Target, an XRE family transcriptional regulator: MPVKEPSPHHIGRQLAAYRRARGLTQAKVGEYLNISGEAVSRLERGQVELSVSKLLQLADLYGCPADELLLAISPRPQDQDVQITSIIKALGEADKQFALEFLQTLATHLAQRK

Starting antibody Fv, numbered sequentially along each chain: VH: EVQLVESGGGLVKPGGSLKLSCTASGFNFDFKQMSWVRQTPEKRLEWVAFINTVGNQKYYPDTVKGRFTISRDNAENTLYLQMSSLKSEDTAIYYCARLKFMAFDYWGLGTTLTVSS VL: DIQMTQSPSSLSASLGGRVTITCKASQDISIRLAWYQHKPGKGPRLLIHYVSIRRPGIPSRFSGSGSGRDYSFSISNLEPEDVATYYCLQFRRGYSFGAGTKLELK

Structure prediction before any mutation:
């Protein structure tokens, strides 16, 4: 059976599992992201859409490979290409540069696979 | 400014024990995974230990597993490496290293352990 | 266990020149590769992350490329401050460094 496109609820459950495995509370993750613990709860329940910038921040916090986490969210490259500058603008300057170059590196790698 | 300062190195006989410390400043230590990496006299770099942000995930290469324990005190911004059953092969400069996106982005200056008779 | 074979073990090159260092992984590491500079008496310095992404403040004369098992690192327009030992690091499965490349100027 082909894998269905991930839903916000499925992605949220994966993020909650990563957080629990690392021993982190929703409040602590909220502190890192500069949002409330309730906002983290909404992200994990799939009630808000998760930006690439927040995904990269969570990948760093959880010590997950950023490429694996991004691939788990969407197999459609055009969804990730649409508004890269708006997606990453919440990052600090150094992380913004990393995010832009990482997305470019990942796209090149995926193109070389097939 | 990010700083990592290792201490506690010295001369130890084979079979002995030693505990290294690393004091962190200039960043939020609570949010960073940390590692110890060593440089052997032959100038090879070897990863030695990993610890996640809260300390409930710890990983080691087989060469030190069962002899070394990494730990952290987030209230004191301090990383530790407890070493026991030391061997001459453990002689090295030990570096404290911060992780960012799974690579070691900042390192201390190191502390030297010599294991010899 | 992923072994990294780094070549060459040492290099001698002229100011303003160009050198290339390679690392070959024992299995596919899917772009999870970094390059470090190490000078005596200092901690290693991260230069390049995820194959080709320069850390902030690293000059553009440092570059990296590669995929799969085969990766390269180059320094162009060599300067005296580039005298150091250079290491690759894989972070796909655990952490493994290459054996290092000692760069000297003629």
């Amino acid at each position: 059976m082909p894998v269905k496109e991930p839903s916000p609820h499925h992605i949220g459950r994966q993020l909650a599992a990563y957080r629990r495995a690392r021993g982190l509370t929703q409040a602590k993750v909220g502190e890192y992201l500069n949002i409330s613990g309730e906002a983290v709860s909404r992200l994990e329940r799939g009630q808000v859409e998760l930006s690439v910038s927040k995904l990269l921040q969570l990948a760093d916090l959880y010590g997950c490979p950023a490429d694996e986490l991004l691939l788990a969210i969407s197999p459609r490259p055009q969804d990730q290409d649409v508004q890269i500058t708006s997606i990453i603008k919440a990052l600090g300057e150094a992380d913004k540069q990393f995010a832009l170059e990482f997305l470019q590196t990942l796209a090149t790698h995926l193109a070389q696979r097939k | 400014e990010v700083q990592l300062v290792e201490s506690g190195g010295g001369l130890v006989k084979p079979g002995g024990s030693l505990k290294l410390s690393c004091t962190a400043s200039g960043f939020n230590f609570d949010f960073k995974q940390m590692s110890w990496v060593r440089q052997t006299p032959e100038k090879r770099l070897e990863w030695v230990a990993f610890i996640n942000t809260v300390g409930n995930q710890k990983y080691y290469p087989d060469t030190v597993k069962g002899r070394f324990t990494i730990s952290r005190d987030n209230a004191e911004n301090t990383l530790y490496l407890q070493m026991s059953s030391l061997k001459s092969e453990d002689t090295a400069i030990y570096y404290c290293a911060r992780l960012k996106f799974m690579a070691f982005d900042y390192w201390g200056l190191g502390t030297t352990l010599t294991v010899s008779s | 266990d992923i072994q990294m074979t780094q070549s060459p073990s040492s290099l001698s090159a002229s100011l303003g020149g160009r050198v290339t260092i390679t690392c070959k992984a024992s299995q596919d590491i899917s772009i999870r590769l970094a390059w470090y500079q190490h000078k005596p008496g200092k901690g290693p310095r991260l230069l390049i992350h995820y194959v080709s992404i320069r850390r902030p403040g690293i000059p553009s004369r440092f570059s990296g490329s590669g995929s799969g098992r085969d990766y390269s690192f180059s320094i162009s327009n060599l300067e005296p401050e580039d005298v150091a030992t250079y290491y690759c690091l894989q972070f796909r499965r655990g952490y493994s460094f290459g054996a290092g490349t000692k760069l000297e100027l003629k």

Every structure and outcome here reflects how a prediction model sees the interface, and none was measured in a lab.

## Mutant 1

Heavy-chain p.Thr53Leu + p.Lys100Leu with light-chain p.Arg32Tyr made a poorer predicted binder than the starting design. Leu53 settled against the target's Leu24 and Leu61, which threonine had only grazed, but the other edits each removed a positive charge. Heavy-chain Lys100's salt bridge to target Asp95 disappeared, as did light-chain Arg32's bridges to target Asp67 and Glu68. Tyrosine's hydrogen bond to Asp67 may have been a poor substitute.

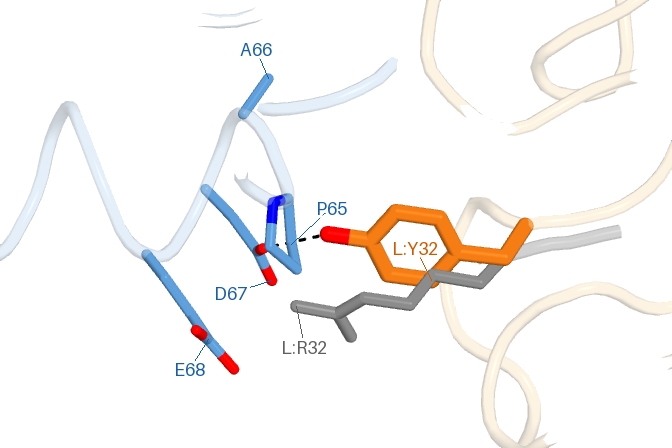
Light-chain p.Arg32Tyr beside target Pro65, Asp67 and Glu68, with the old side chain gray, the new one orange and the target blue. Each close-up shows one of several predicted models, with close polar atoms joined by dashes; the discussion ignores those that don't recur across predictions.

## Mutant 2

Predicted affinity fell sharply with heavy-chain p.Phe31Ile + p.Phe101Lys and light-chain p.Arg54Gln. No reliable pose emerged, leaving only the old contacts as clues. In CDR-H1, Phe31 had rested against target Lys28, Glu31, Tyr32 and Leu61; in CDR-H3, Phe101 had met target Leu56, Asp60 and Phe98. Losing both rings plausibly cost more than changing Arg54, which only brushed target Glu101.

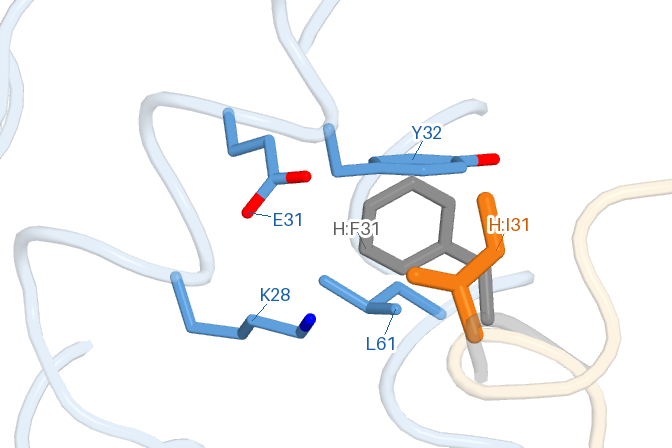
Heavy-chain p.Phe31Ile laid onto the earlier pose, among target Lys28, Glu31, Tyr32 and Leu61.

## Mutant 3

Heavy-chain p.Phe101Leu with light-chain p.Ser30Gly + p.Tyr50Glu was predicted to be deleterious. Leu101 kept the backbone hydrogen bond to target Asp60, but touched target Ala59 instead of Leu56 and Phe98. Tyr50, in CDR-L2, had hydrogen-bonded to target Asp67 and leaned on Phe98 and Phe102. Glutamate held no lasting contact, perhaps because its charge suits neither an acid nor aromatic neighbors. Ser30 had little contact to lose.

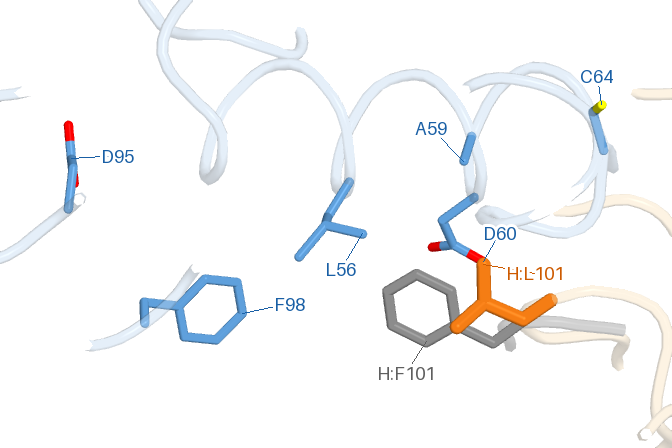
Heavy-chain p.Phe101Leu near target Leu56, Ala59, Asp60 and Phe98.

## Mutant 4

Combining heavy-chain p.Asp30Ser with light-chain p.Ile31Asn + p.Arg32Ser gave a much poorer predicted binder. The model could not place it with confidence. Serines cannot reproduce the salt bridges from Asp30 to target Lys28 or from Arg32 to target Asp67 and Glu68, and polar asparagine may fit less well where Ile31 lay against target His109.

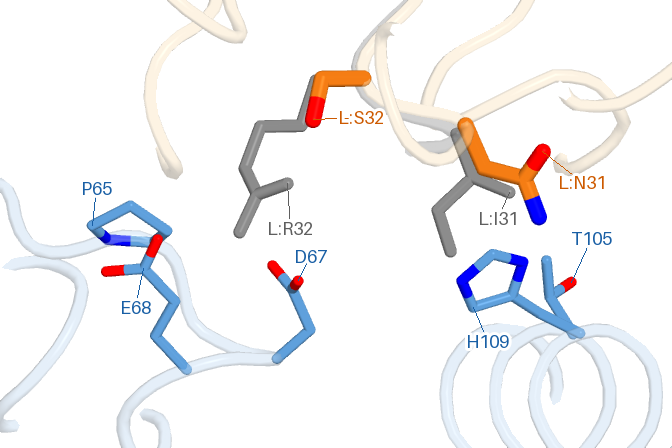
Light-chain p.Ile31Asn + p.Arg32Ser overlaid on the earlier pose, near target Pro65, Asp67, Glu68 and His109.

## Mutant 5

With heavy-chain p.Asn52Ser + p.Phe101Trp and light-chain p.Arg32Leu, predicted affinity fell. Tryptophan preserved phenylalanine's contacts, so the cost probably lay elsewhere. Ser52 lost asparagine's hydrogen bond to the backbone of target Arg22, and Leu32 gave up both salt bridges. Light-chain Arg92 picked up target Asp67, while light-chain Tyr50 lost its hydrogen bond to it.

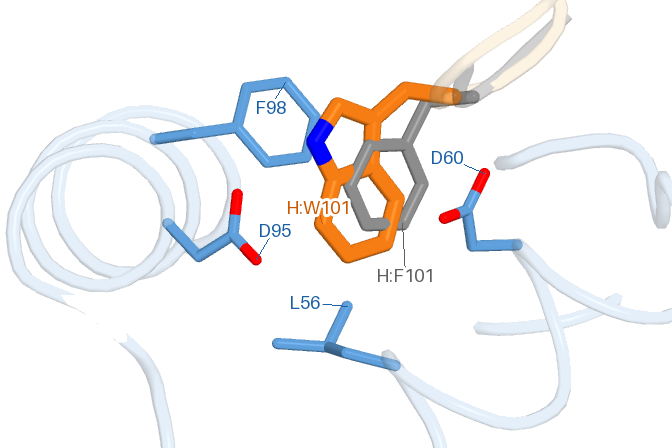
Heavy-chain p.Phe101Trp beside target Leu56, Asp60 and Phe98.

## Mutant 6

Heavy-chain p.Asp30Glu + p.Phe101Leu with light-chain p.Arg93Ser made a better predicted binder, and became the best design so far. Glu30 kept the salt bridge to target Lys28, despite sitting near the like-charged target Glu31. This time Leu101 reached target Phe98 as well as Ala59 and Asp60, and light-chain Tyr50 gained a hydrogen bond to the backbone of target Ala66. Position 93 made no stable contact before or after.

No single edit can take the credit. Still, leucine's presence here suggests that the light-chain edits were the problem in mutant 3.

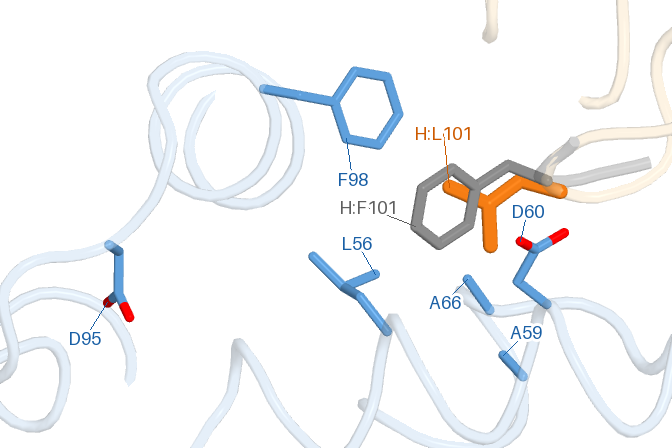
Heavy-chain p.Phe101Leu among target Leu56, Ala59, Asp60 and Phe98.

## Mutant 7

Heavy-chain p.Phe31Ala + p.Thr53Val with light-chain p.Ile31Arg was predicted to be strongly deleterious relative to mutant 6. The pose was too uncertain to read. Alanine would leave most of Phe31's space beside target Tyr32 and Leu61 empty, while arginine would put a long, charged chain by target His109. Valine, about the size of threonine, was the mildest change.

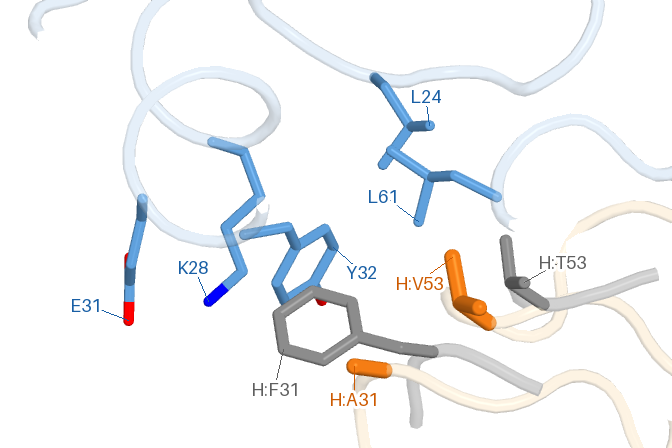
Heavy-chain p.Phe31Ala + p.Thr53Val with target Leu24, Lys28, Glu31, Tyr32 and Leu61.

## Mutant 8

Predicted affinity dropped steeply for heavy-chain p.Gln57Leu + p.Leu101Ile with light-chain p.Tyr50Ser. No dependable complex was modelled. Serine is probably too short to span target Ala66, Asp67 and Phe102 as Tyr50 had, and isoleucine's branch near the backbone may have crowded the hydrogen bond to target Asp60. Gln57 had by then only skimmed target Ala21 and Arg22.

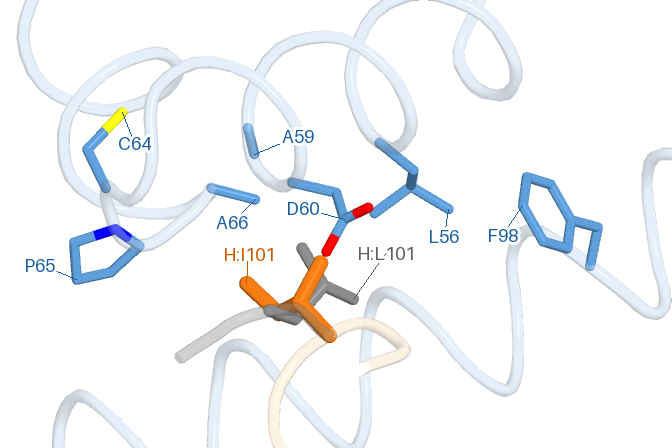
Heavy-chain p.Leu101Ile near target Ala59, Asp60 and Phe98.

## Mutant 9

Heavy-chain p.Val54Ile with light-chain p.Arg32Met + p.Arg54Leu produced a far poorer predicted binder. Methionine still lay against target Pro65 but could not bridge to Asp67 and Glu68, suggesting that arginine offers more than a long chain. In CDR-H2, Ile54 met target Gly23 instead of Leu24, and nearby Asn56 lost its hold on target Ala21 and Arg22. Light-chain Leu54 made no lasting contact.

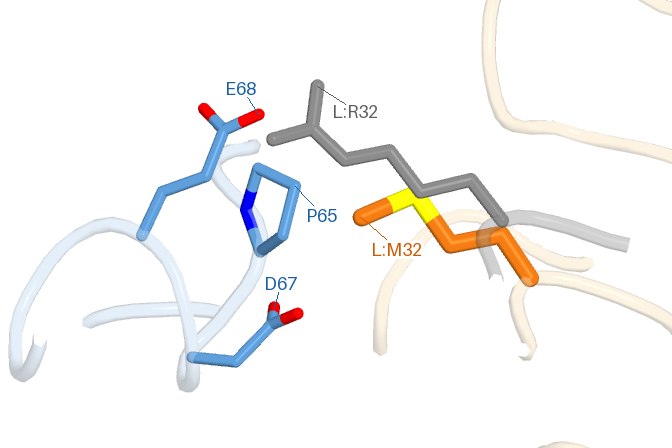
Light-chain p.Arg32Met facing target Pro65, Asp67 and Glu68.

## Mutant 10

Heavy-chain p.Phe31Leu with light-chain p.Arg32Ile + p.Tyr50His lowered predicted affinity greatly. Without a trustworthy pose, the cause is uncertain. Leucine offers less surface to target Tyr32 and Leu61, isoleucine cannot pair with target Asp67 and Glu68, and histidine lacks tyrosine's reach.

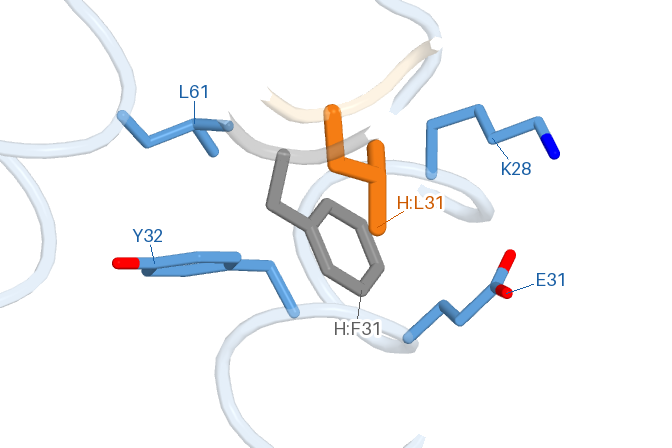
Heavy-chain p.Phe31Leu beside target Lys28, Glu31, Tyr32 and Leu61.

## Mutant 11

Predicted affinity rose with heavy-chain p.Thr53Val + p.Gln57Leu + p.Lys100Tyr, which replaced mutant 6 as the best design so far. Three glancing contacts became firm ones. Val53 nestled against target Leu24 and Leu61, a nonpolar patch that probably prefers a methyl to threonine's hydroxyl. Leu57 lay against target Arg22. Tyr100 rested on target Asp60, which Lys100, no longer bridging to Asp95 in mutant 6, had only brushed.

The gain belongs to the trio, though it suggests that Val53 and Leu57 were not the main trouble in mutants 7 and 8.

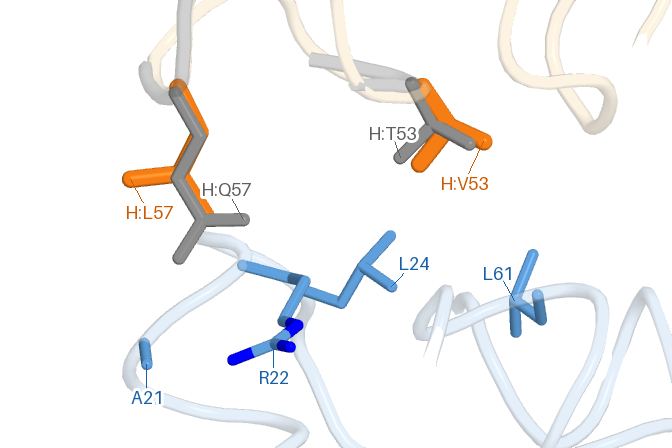
Heavy-chain p.Thr53Val + p.Gln57Leu with target Ala21, Arg22, Leu24 and Leu61.

## Mutant 12

Compared with mutant 11, heavy-chain p.Lys32Ser + p.Leu101Val with light-chain p.Ile53Val was a much poorer predicted binder. Its placement was unreliable, but all three side chains had shrunk. Serine could not keep Lys32's salt bridge to target Asp60, and the valines probably filled less space around target Phe98, which both Leu101 and Ile53 had touched.

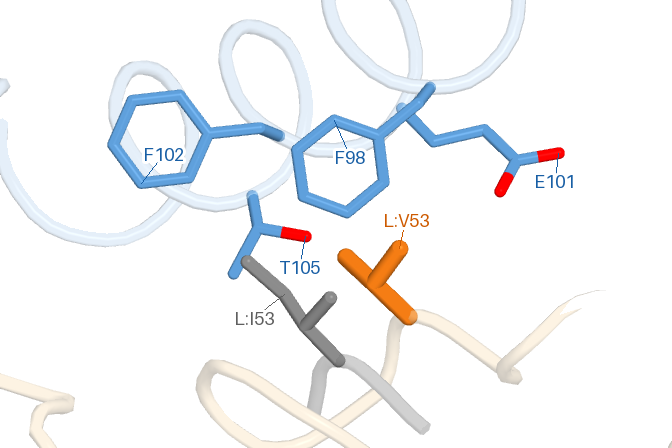
Light-chain p.Ile53Val near target Phe98, Glu101 and Phe102.

## Mutant 13

Heavy-chain p.Leu57Ser + p.Leu101Met with light-chain p.Ile53Glu was predicted to be highly deleterious. Ser57 let go of target Arg22, and Met101 kept target Asp60 but lost Ala59 and Phe98. Glu53 formed hydrogen bonds to target Thr105 and the Phe102 backbone, yet it also left Phe98 and brought a negative charge close to target Glu101. The new bonds apparently could not offset the lost packing and likely repulsion.

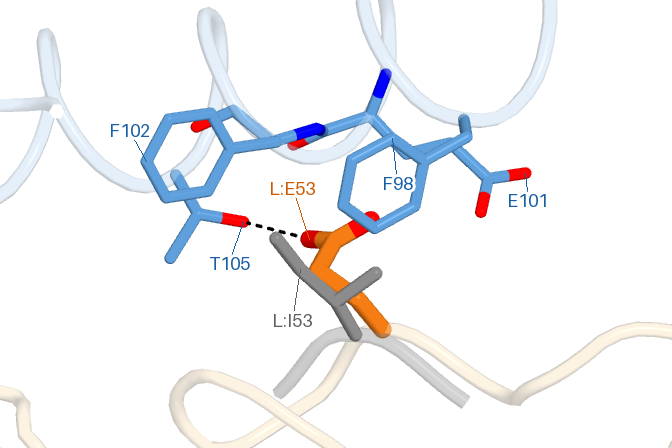
Light-chain p.Ile53Glu among target Phe98, Glu101, Phe102 and Thr105.

## Mutant 14

Heavy-chain p.Leu57Ala + p.Tyr100Asp with light-chain p.Arg32Tyr sent predicted affinity far lower. The model settled on no convincing pose. Aspartate would set a like charge beside target Asp60, tyrosine would again remove the bridges to target Asp67 and Glu68, and alanine may be too short to reach target Arg22.

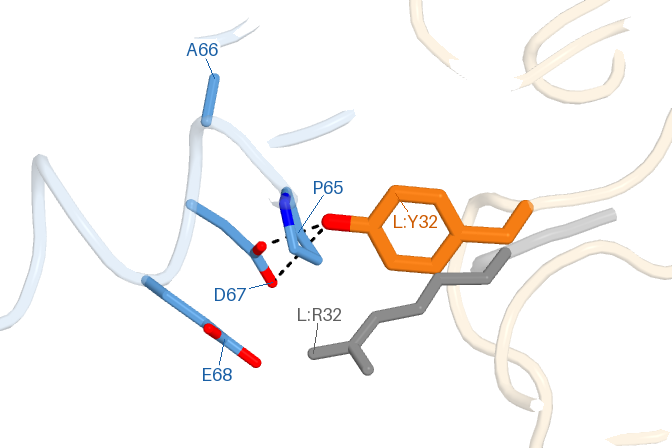
Light-chain p.Arg32Tyr next to target Pro65, Asp67 and Glu68.

## Mutant 15

Predicted affinity fell with heavy-chain p.Phe31Leu + p.Gln33Trp + p.Tyr100Phe. Phe100 added a contact with target Phe98. Trp33 lay against target Tyr62 and Gly63, and bonded to the backbone of Leu61 where glutamine had used Asp60. However, Leu31 kept only target Tyr32, and heavy-chain Glu30 lost its bridge to target Lys28, so a looser CDR-H1 may explain the decline.

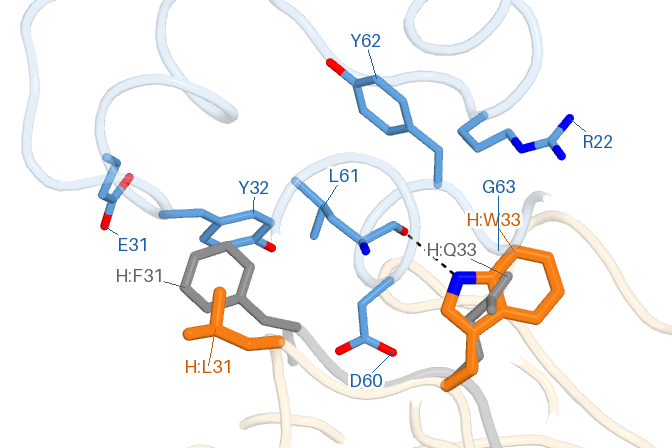
Heavy-chain p.Phe31Leu + p.Gln33Trp near target Tyr32, Asp60, Leu61, Tyr62 and Gly63.

## The overall best design

Mutant 11 was the overall best, a far better predicted binder than the start, with a moderately confident interface. It carried heavy-chain p.Asp30Glu + p.Thr53Val + p.Gln57Leu + p.Lys100Tyr + p.Phe101Leu and light-chain p.Arg93Ser.

Its sequence: VH: EVQLVESGGGLVKPGGSLKLSCTASGFNFEFKQMSWVRQTPEKRLEWVAFINVVGNLKYYPDTVKGRFTISRDNAENTLYLQMSSLKSEDTAIYYCARLYLMAFDYWGLGTTLTVSS VL: DIQMTQSPSSLSASLGGRVTITCKASQDISIRLAWYQHKPGKGPRLLIHYVSIRRPGIPSRFSGSGSGRDYSFSISNLEPEDVATYYCLQFRSGYSFGAGTKLELK

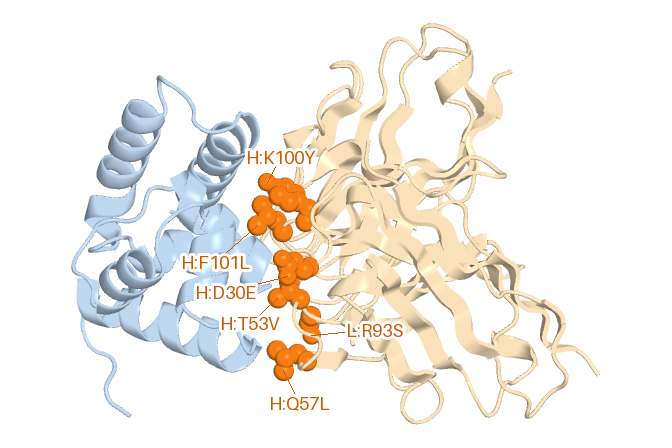
The final complex, with the target pale blue, the binder pale orange and side chains that differ from the start as orange spheres.

## What this target wants

Because edits came in groups, each preference is an inference. The predictions favor keeping light-chain Arg32 opposite target Asp67 and Glu68, heavy-chain Phe31 against target Tyr32 and Leu61, and light-chain Tyr50 between target Asp67 and Phe102. Every mutant that replaced one of these was a poorer predicted binder.

On the heavy chain, they also favor an acid at 30 for target Lys28, lysine at 32 for target Asp60, and nonpolar or aromatic packing from Val53, Leu57 and Tyr100. Heavy-chain Leu101 and light-chain Ile53 supply hydrophobic cover for target Phe98.

The predictions argue against trading the salt bridges of light-chain Arg32 for bulk, cutting packing residues down to alanine or serine, and placing acids at heavy-chain 100 or light-chain 50 and 53, where the target already presents acids of its own.